# Minibinder design against a Bacteroidota beta-hydroxyacyl-ACP dehydratase

The starting design was a 65-residue, three-helix minibinder modelled against a beta-hydroxyacyl-ACP dehydratase from Bacteroidota. All structures and binding changes described here were computed, and none was confirmed by measurement.

Target sequence: MLTGDFFNIENLSQDNGSIKADIRLNAGHRIYSGHFPGMPVVPGVCQILIIKEVLCSCESDPALLSEAKVCKFINMMNPSDVSGLTCAITREELPGGGISFSGTLSDTNRTYLKIKGILRKENG

Starting design: MEFDPKMTWEELNRAIEEFVELVADPDPEDKEEIKSIMEMLVELMKEDGLTAEQIYAVLFGLPIN

Predicted complex (target, then binder):
């Protein structure tokens, strides 16, 4: 779980399938020494995990990302250059019990990630 | 680090496993989830015709152009 280590969620709000959260990145995280020396970059997979973990924090049951249908990385994210990083999600329950969602990561100046995917609750 | 313009699928998979070990320590359940997400992204990008090198760039947040 990256929450509390790679990033922190602040000012989380929800309204009828819309979720918004302010994100504070840990710019001193251990991964930046390897990705990349002298050029810290938030890995694309970590950006997806931010969206997934924000969405899951609003769900009562554990859930896993089962599909990534659309995933677009629009701007390279330097953890030291973001200004007011925000996660915005819209979600909808599917007839079969999964959750369809669309999510973005953006700051005041740029959009970094747009994703559409499906979250599925863990089966026994 | 110098990018190898010729990256094999085996080299990509090794890079994924090394990254998972770095970011998901110490919880093994986190490793499986992170690896699963990275594998889903790989398959999506393969269907779009991306090379292993391009997929590496996307997974790790680098520009691909």
């Amino acid at each position: 779980m990256l929450t509390g280590d790679f990033f922190n969620i602040e000012n989380l709000s929800q309204d009828n399938g819309s979720i918004k959260a302010d994100i504070r990145l840990n710019a001193g995280h251990r991964i930046y020494s390897g990705h990349f020396p002298g050029m810290p970059v938030v890995p694309g997979v970590c950006q997806i995990l931010i969206i997934k973990e924000v969405l899951c924090s609003c769900e009562s049951d554990p859930a896993l990302l089962s599909e990534a249908k659309v995933c677009k990385f629009i701007n390279m994210m330097n953890p030291s250059d973001v200004s007011g990083l925000t996660c915005a999600i819209t979600r909808e329950e599917l007839p079969g019990g999964g959750i369809s969602f669309s999510g973005t990561l953006s700051d005041t100046n740029r959009t970094y990630l747009k994703i559409k995917g499906i979250l599925r609750k863990e089966n026994g | 680090m110098e990018f190898d313009p010729k990256m094999t699928w085996e080299e990509l998979n090794r890079a994924i496993e090394e990254f998972v070990e770095l970011v998901a320590d110490p919880d093994p359940e986190d490793k499986e989830e992170i690896k699963s997400i990275m594998e889903m992204l790989v398959e999506l990008m393969k269907e779009d015709g991306l090379t292993a090198e391009q997929i590496y760039a996307v997974l790790f947040g680098l520009p691909i152009n």

Binder helix 1 lay against the target's Arg30, Ile31, His35 and Pro43. Helix 2 ran past target Met1, Val45, Leu49 and the strand beginning at Leu64, with binder Glu33 forming a salt bridge to target Lys52. Helix 3 and the following loop reached target Gly44, Phe36, Phe73 and Met76. Each round mutated the best design so far, called the template.

Round 1. Mutation p.Asp30Phe raised predicted affinity and was carried forward. In binder helix 2, Asp30 had hydrogen-bonded to the backbone of target Met1. Phe30 instead rested against target Met1, Leu2 and Leu49, and binder Ile37 gained contact with target Val45. Covering this greasy patch with a ring was probably worth more than the carboxylate's hydrogen bond.

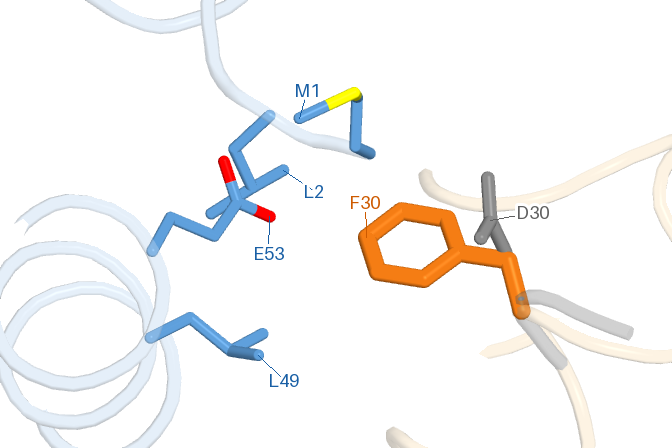
Mutation p.Asp30Phe beside target Met1, Leu2, Leu49 and Glu53, with the old side chain gray, the new one orange and target residues blue. These views use one predicted model apiece and draw its polar contacts as dashes; some don't hold up in repeat predictions, and the text doesn't count them.

Round 2. For variant p.Phe19Asp/p.Leu22Ile/p.Leu62Tyr, predicted affinity was lower than the template's. In helix 1, Phe19 had covered target Ile31, His35, Pro43, Val45 and Cys46, whereas Asp19 reached only His35, hydrogen-bonding to it. Ile22 kept target Ile31, but the backbone hydrogen bonds from binder positions 22 and 23 to target Arg30 disappeared. Tyr62, in the loop, added target Met39 and Met76 to its Phe36 contact. The weakened hold of helix 1 plausibly outweighed that gain.

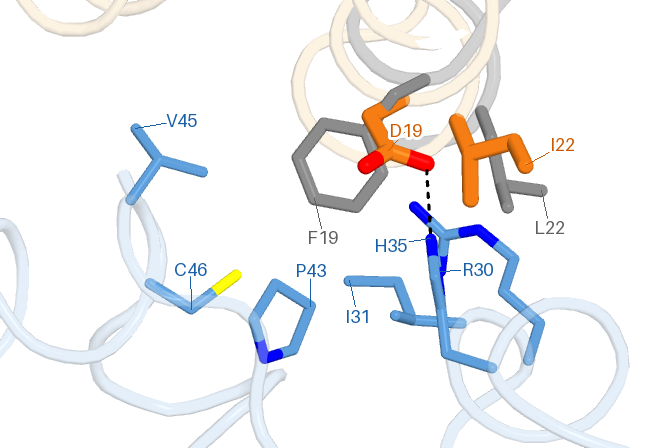
Mutations p.Phe19Asp and p.Leu22Ile with target Arg30, Ile31, His35, Pro43, Val45 and Cys46.

Round 3. When introduced into the template, p.Phe19Trp/p.Phe30Trp/p.Glu33Ala was predicted to impair binding severely. The complex could not be modelled reliably, so the new contacts were unknown. The bulkier indoles may have crowded the sites of both phenylalanines, and alanine could not keep the salt bridge to target Lys52, but the effects were inseparable.

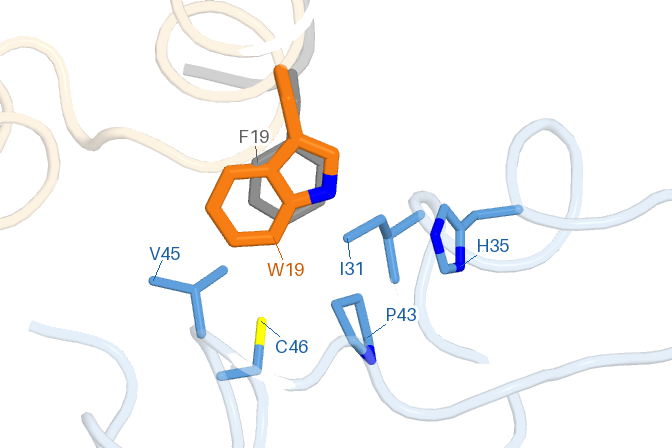
Mutation p.Phe19Trp with target Ile31, His35, Pro43, Val45 and Cys46.

Round 4. The computed outcome of p.Glu33His/p.Gly61Asn for engagement of the target was a large loss. Again, no trustworthy binding arrangement emerged. Histidine removed the negative charge facing target Lys52. Gly61, in the binder's loop, had grazed target Val41 through Gly44 and Met76, where asparagine may have lacked room. Either mutation could have been responsible.

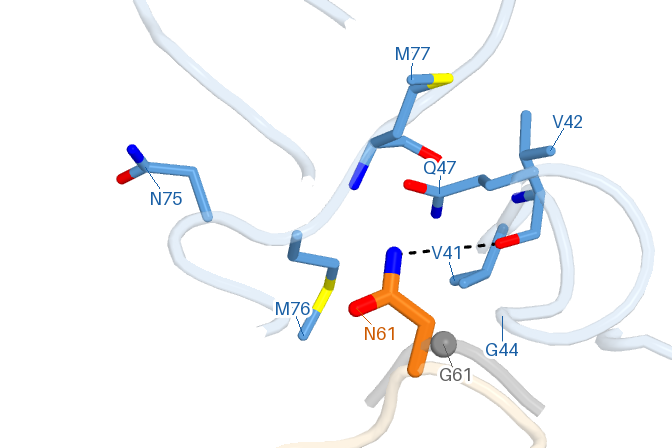
Mutation p.Gly61Asn with target Val41, Val42, Gly44, Gln47, Asn75, Met76 and Met77.

Round 5. The p.Phe19Ile variant looked like a worse binder than the template in the models. Of the patch that Phe19 had covered, Ile19 kept only target Pro43. Binder Val23 picked up target Cys46, while Leu22 stopped packing against target Arg30. This lone mutation suggested that hydrophobicity was not enough here, and that the ring's reach and flat shape mattered.

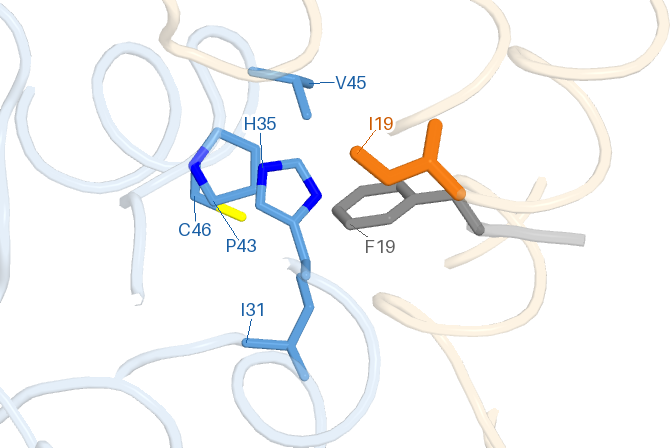
Mutation p.Phe19Ile with target Ile31, His35, Pro43, Val45 and Cys46.

Round 6. The pair p.Ile34Leu/p.Leu62Tyr lowered predicted affinity. In helix 2, Leu34 lay against target Val45 instead of Leu49, trading one hydrophobic partner for another. Tyr62 touched target Phe36, just as leucine had. These small differences did not clearly explain the loss.

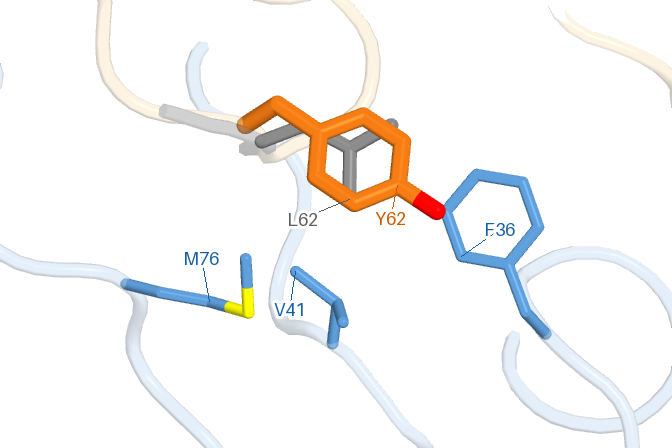
Mutation p.Leu62Tyr with target Phe36, Val41 and Met76.

Round 7. For variant p.Ile37Ser/p.Phe60Tyr, computed affinity was far below the template's. Ile37, midway along helix 2, had bridged target Val45, Leu49 and Leu65; the small, polar serine kept only Leu49. In helix 3, Tyr60 retained target His35 but lost Phe36. Binder Leu22 let go of target Arg30, which paired with binder Asp25, and binder Glu33 came near the like-charged target Glu53. Lost hydrophobic packing was a likely cause, though neither mutation was tested alone.

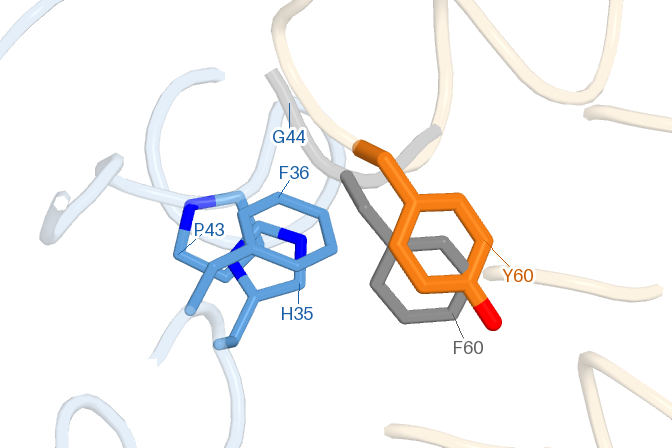
Mutation p.Phe60Tyr with target His35, Phe36, Pro43 and Gly44.

Round 8. When introduced into the template, p.Pro63Val had no appreciable effect on predicted binding and was not kept. Pro63, in the binder's terminal loop, had only brushed target Met76. Valine sat against it more fully, but this peripheral contact apparently added little.

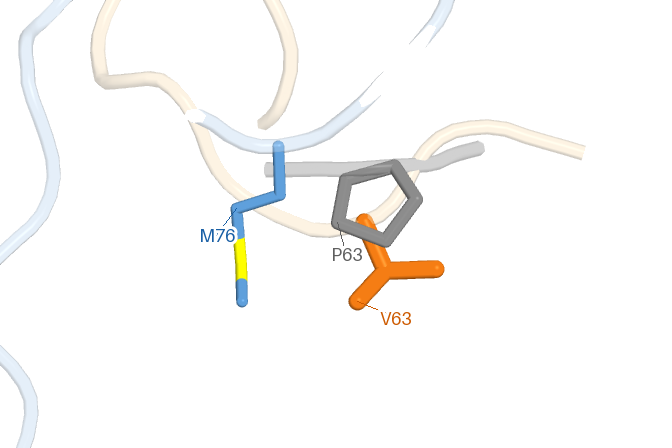
Mutation p.Pro63Val with target Met76.

Round 9. The modelled outcome of p.Phe30Leu/p.Phe60Tyr for target engagement was a loss. Leu30 merely skimmed target Met1 and Leu2 and no longer reached Leu49, while Tyr60 kept both target His35 and Phe36. Binder Glu33 and Ile34 gained some packing, and Phe19, Leu22 and Met40 lost some. Leucine seemed too small to replace the ring at position 30, although the hydroxyl added at 60 may also have contributed.

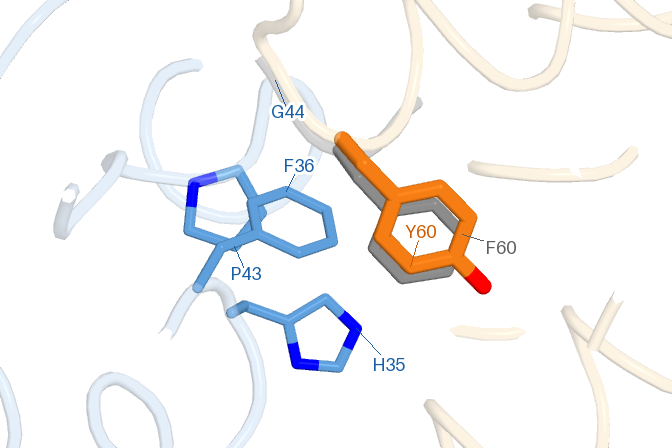
Mutation p.Phe60Tyr with target His35, Phe36, Pro43 and Gly44.

Round 10. The p.Phe30Tyr/p.Phe60Leu/p.Gly61Ala variant looked like a weaker binder than the template by prediction. Tyr30 kept target Met1 and Leu2 and hydrogen-bonded to Glu53, but left Leu49. Leu60 made only glancing contacts, and Ala61 met target Val41. Binder Leu44 and Met45 gained packing along the target's strand, while Ile37 lost target Val45 and Leu49. Helix 2 may have settled less well on that hydrophobic surface, but no single mutation could be blamed.

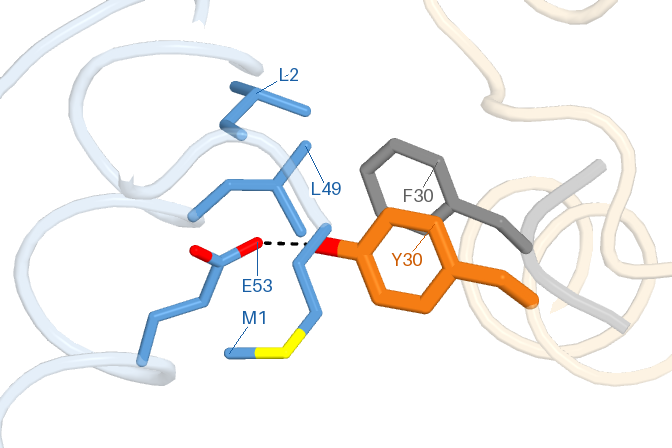
Mutation p.Phe30Tyr with target Met1, Leu2, Leu49 and Glu53.

Round 11. Mutation p.Met40His lowered predicted affinity. Met40, in helix 2, had lain along the target strand from Leu65 to Ala68. His40 hydrogen-bonded to the backbone of Leu65 and Ser66 but lost Glu67 and Ala68. Binder Leu44 gained target Glu67, while Phe30, Ile37 and Leu41 lost target Leu49, Val45 and Cys71, respectively. The polar ring seemed to make its hydrogen bonds at the expense of packing along the helix.

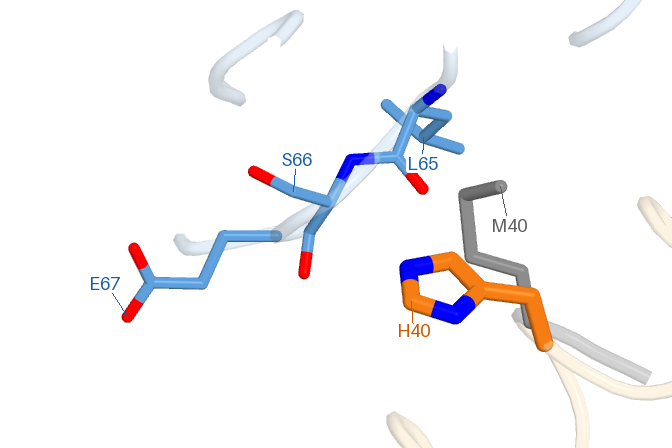
Mutation p.Met40His with target Leu65, Ser66 and Glu67, the old binder laid onto the new pose.

Round 12. For variant p.Ile34Val/p.Glu39Met/p.Met40Ile, predicted affinity was higher than the template's, and all three mutations were carried forward. Val34 only lightly touched target Val45 and Leu49, and binder position 39 had no consistent target contact before or after. Ile40 held target Leu65, Ser66 and Ala68, much as methionine had. A less flexible hydrophobic side chain may have suited the strand, but the contacts did not account for the gain.

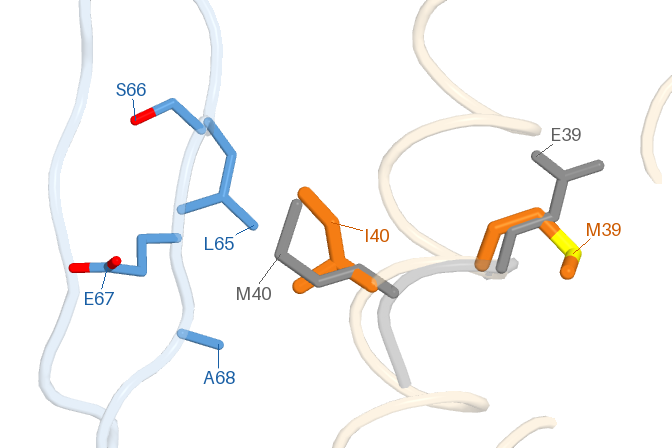
Mutations p.Met40Ile and p.Glu39Met with target Leu65, Ser66, Glu67 and Ala68.

Round 13. When introduced into the template, p.Leu22Tyr/p.Phe60Leu improved predicted binding, and this variant became the new template. Tyr22 kept leucine's backbone hydrogen bond to target Arg30, added hydrogen bonds to the backbone of target Arg30, Ile31 and Gly34, and lay against the last two. Leu60 retained target His35 and Phe36, and its backbone now bonded to His35. Binder Glu33, Val34 and Leu44 gained packing, while Phe19 lost target Ile31. Tyrosine's combination of ring and hydroxyl plausibly suited the exposed target backbone, though the credit could not be divided.

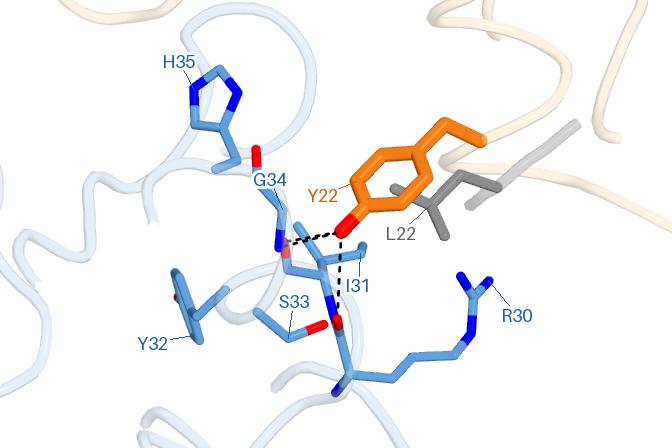
Mutation p.Leu22Tyr with target Arg30, Ile31, Tyr32, Ser33, Gly34 and His35.

Round 14. The predicted outcome of p.Glu29Arg/p.Leu62Tyr for target engagement was a loss. Position 29, in helix 2, made no lasting target contact with either charge. Tyr62 lay against target Phe36 and Met76, whereas leucine had only grazed Met76. The added contact left the loss unexplained. Tyr62 had also appeared in the unfavorable variants of rounds 2 and 6, but never alone.

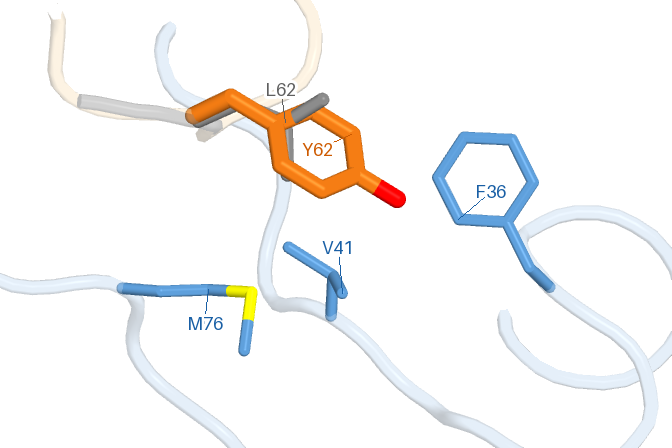
Mutation p.Leu62Tyr with target Phe36, Val41 and Met76.

Round 15. The p.Pro63Val variant looked like a worse binder than the current template in the models. Pro63 now rested on target Met76, and valine gave that up for target Met39. The same mutation had been neutral in round 8, when proline scarcely reached Met76, so proline's value appeared to depend on how the loop was seated.

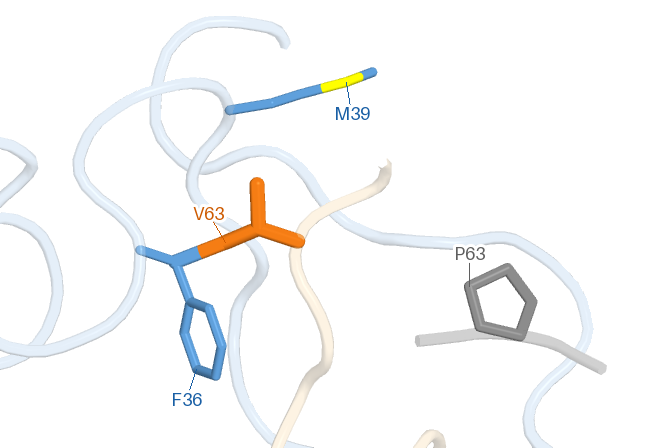
Mutation p.Pro63Val with target Phe36 and Met39, the old binder laid onto the new pose.

Round 16. The combination p.Phe19Leu/p.Glu29Arg/p.Pro63Val sharply lowered predicted affinity, and the binder shifted on the target. Leu19 lost the ring's contacts with target His35 and Pro43, Arg29 found no steady partner, and Val63 moved from target Met76 to Val45. Binder Tyr22 lost its hydrogen bonds to the backbone of target Arg30 and Ile31. Binder Asp25 paired with target Arg30 but approached the like-charged target Asp5. Removing Phe19 may have unseated helix 1, consistent with round 5, although Val63 was also unfavorable alone on this template.

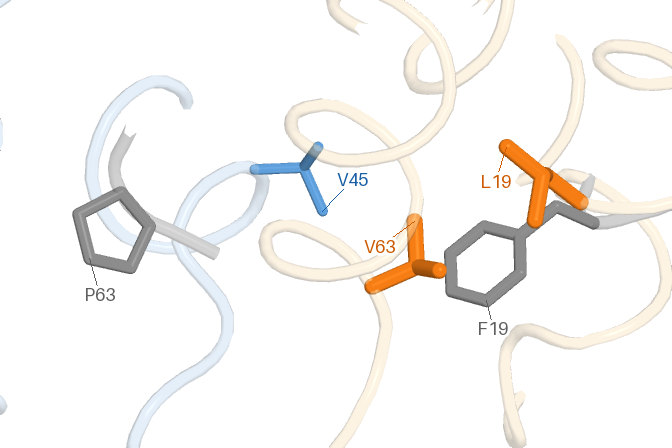
Mutations p.Pro63Val and p.Phe19Leu with target Val45, the old binder laid onto the new pose.

The best design overall came from round 13 and carried p.Leu22Tyr/p.Asp30Phe/p.Ile34Val/p.Glu39Met/p.Met40Ile/p.Phe60Leu. It was predicted to bind far better than the starting design, with a confidently modelled interface.

Final design: MEFDPKMTWEELNRAIEEFVEYVADPDPEFKEEVKSIMMILVELMKEDGLTAEQIYAVLLGLPIN

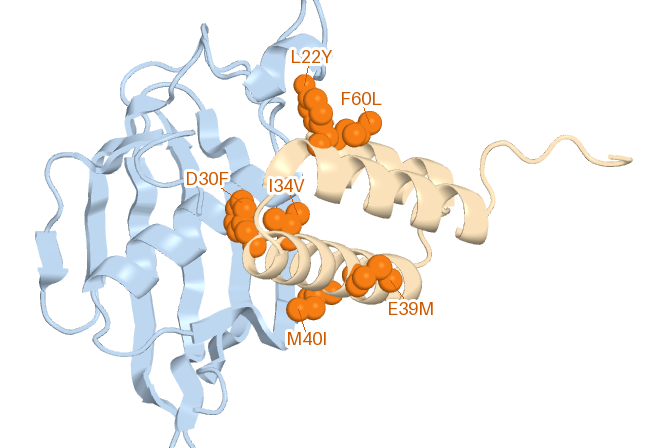
The whole final complex, with the target pale blue, the binder pale orange and side chains that differ from the start as orange spheres.

The predictions favored a largely hydrophobic binder face anchored by aromatic rings. Lone mutations supported Phe19 against target His35 and Pro43, and Phe30 against target Met1, Leu2 and Leu49. Tyr22, bonded to the target backbone around Arg30 to Gly34, was favored together with Leu60 beside target His35 and Phe36. Along binder helix 2, the favored design placed aliphatic side chains at 34, 37, 40, 41 and 44, covering target Val45, Leu49 and the strand from Leu65 to Cys71. It also kept binder Glu33 opposite target Lys52, Gly61 in the loop and Pro63 on target Met76.

The predictions argued against a smaller side chain at binder position 19, aspartate at 30 and histidine at 40. On weaker evidence from combined mutations, they disfavored tryptophan at 19 or 30, serine at 37, tyrosine at 60 or 62, and replacing Glu33 or Gly61. New hydrogen bonds tended to be favored only when the surrounding hydrophobic packing was preserved.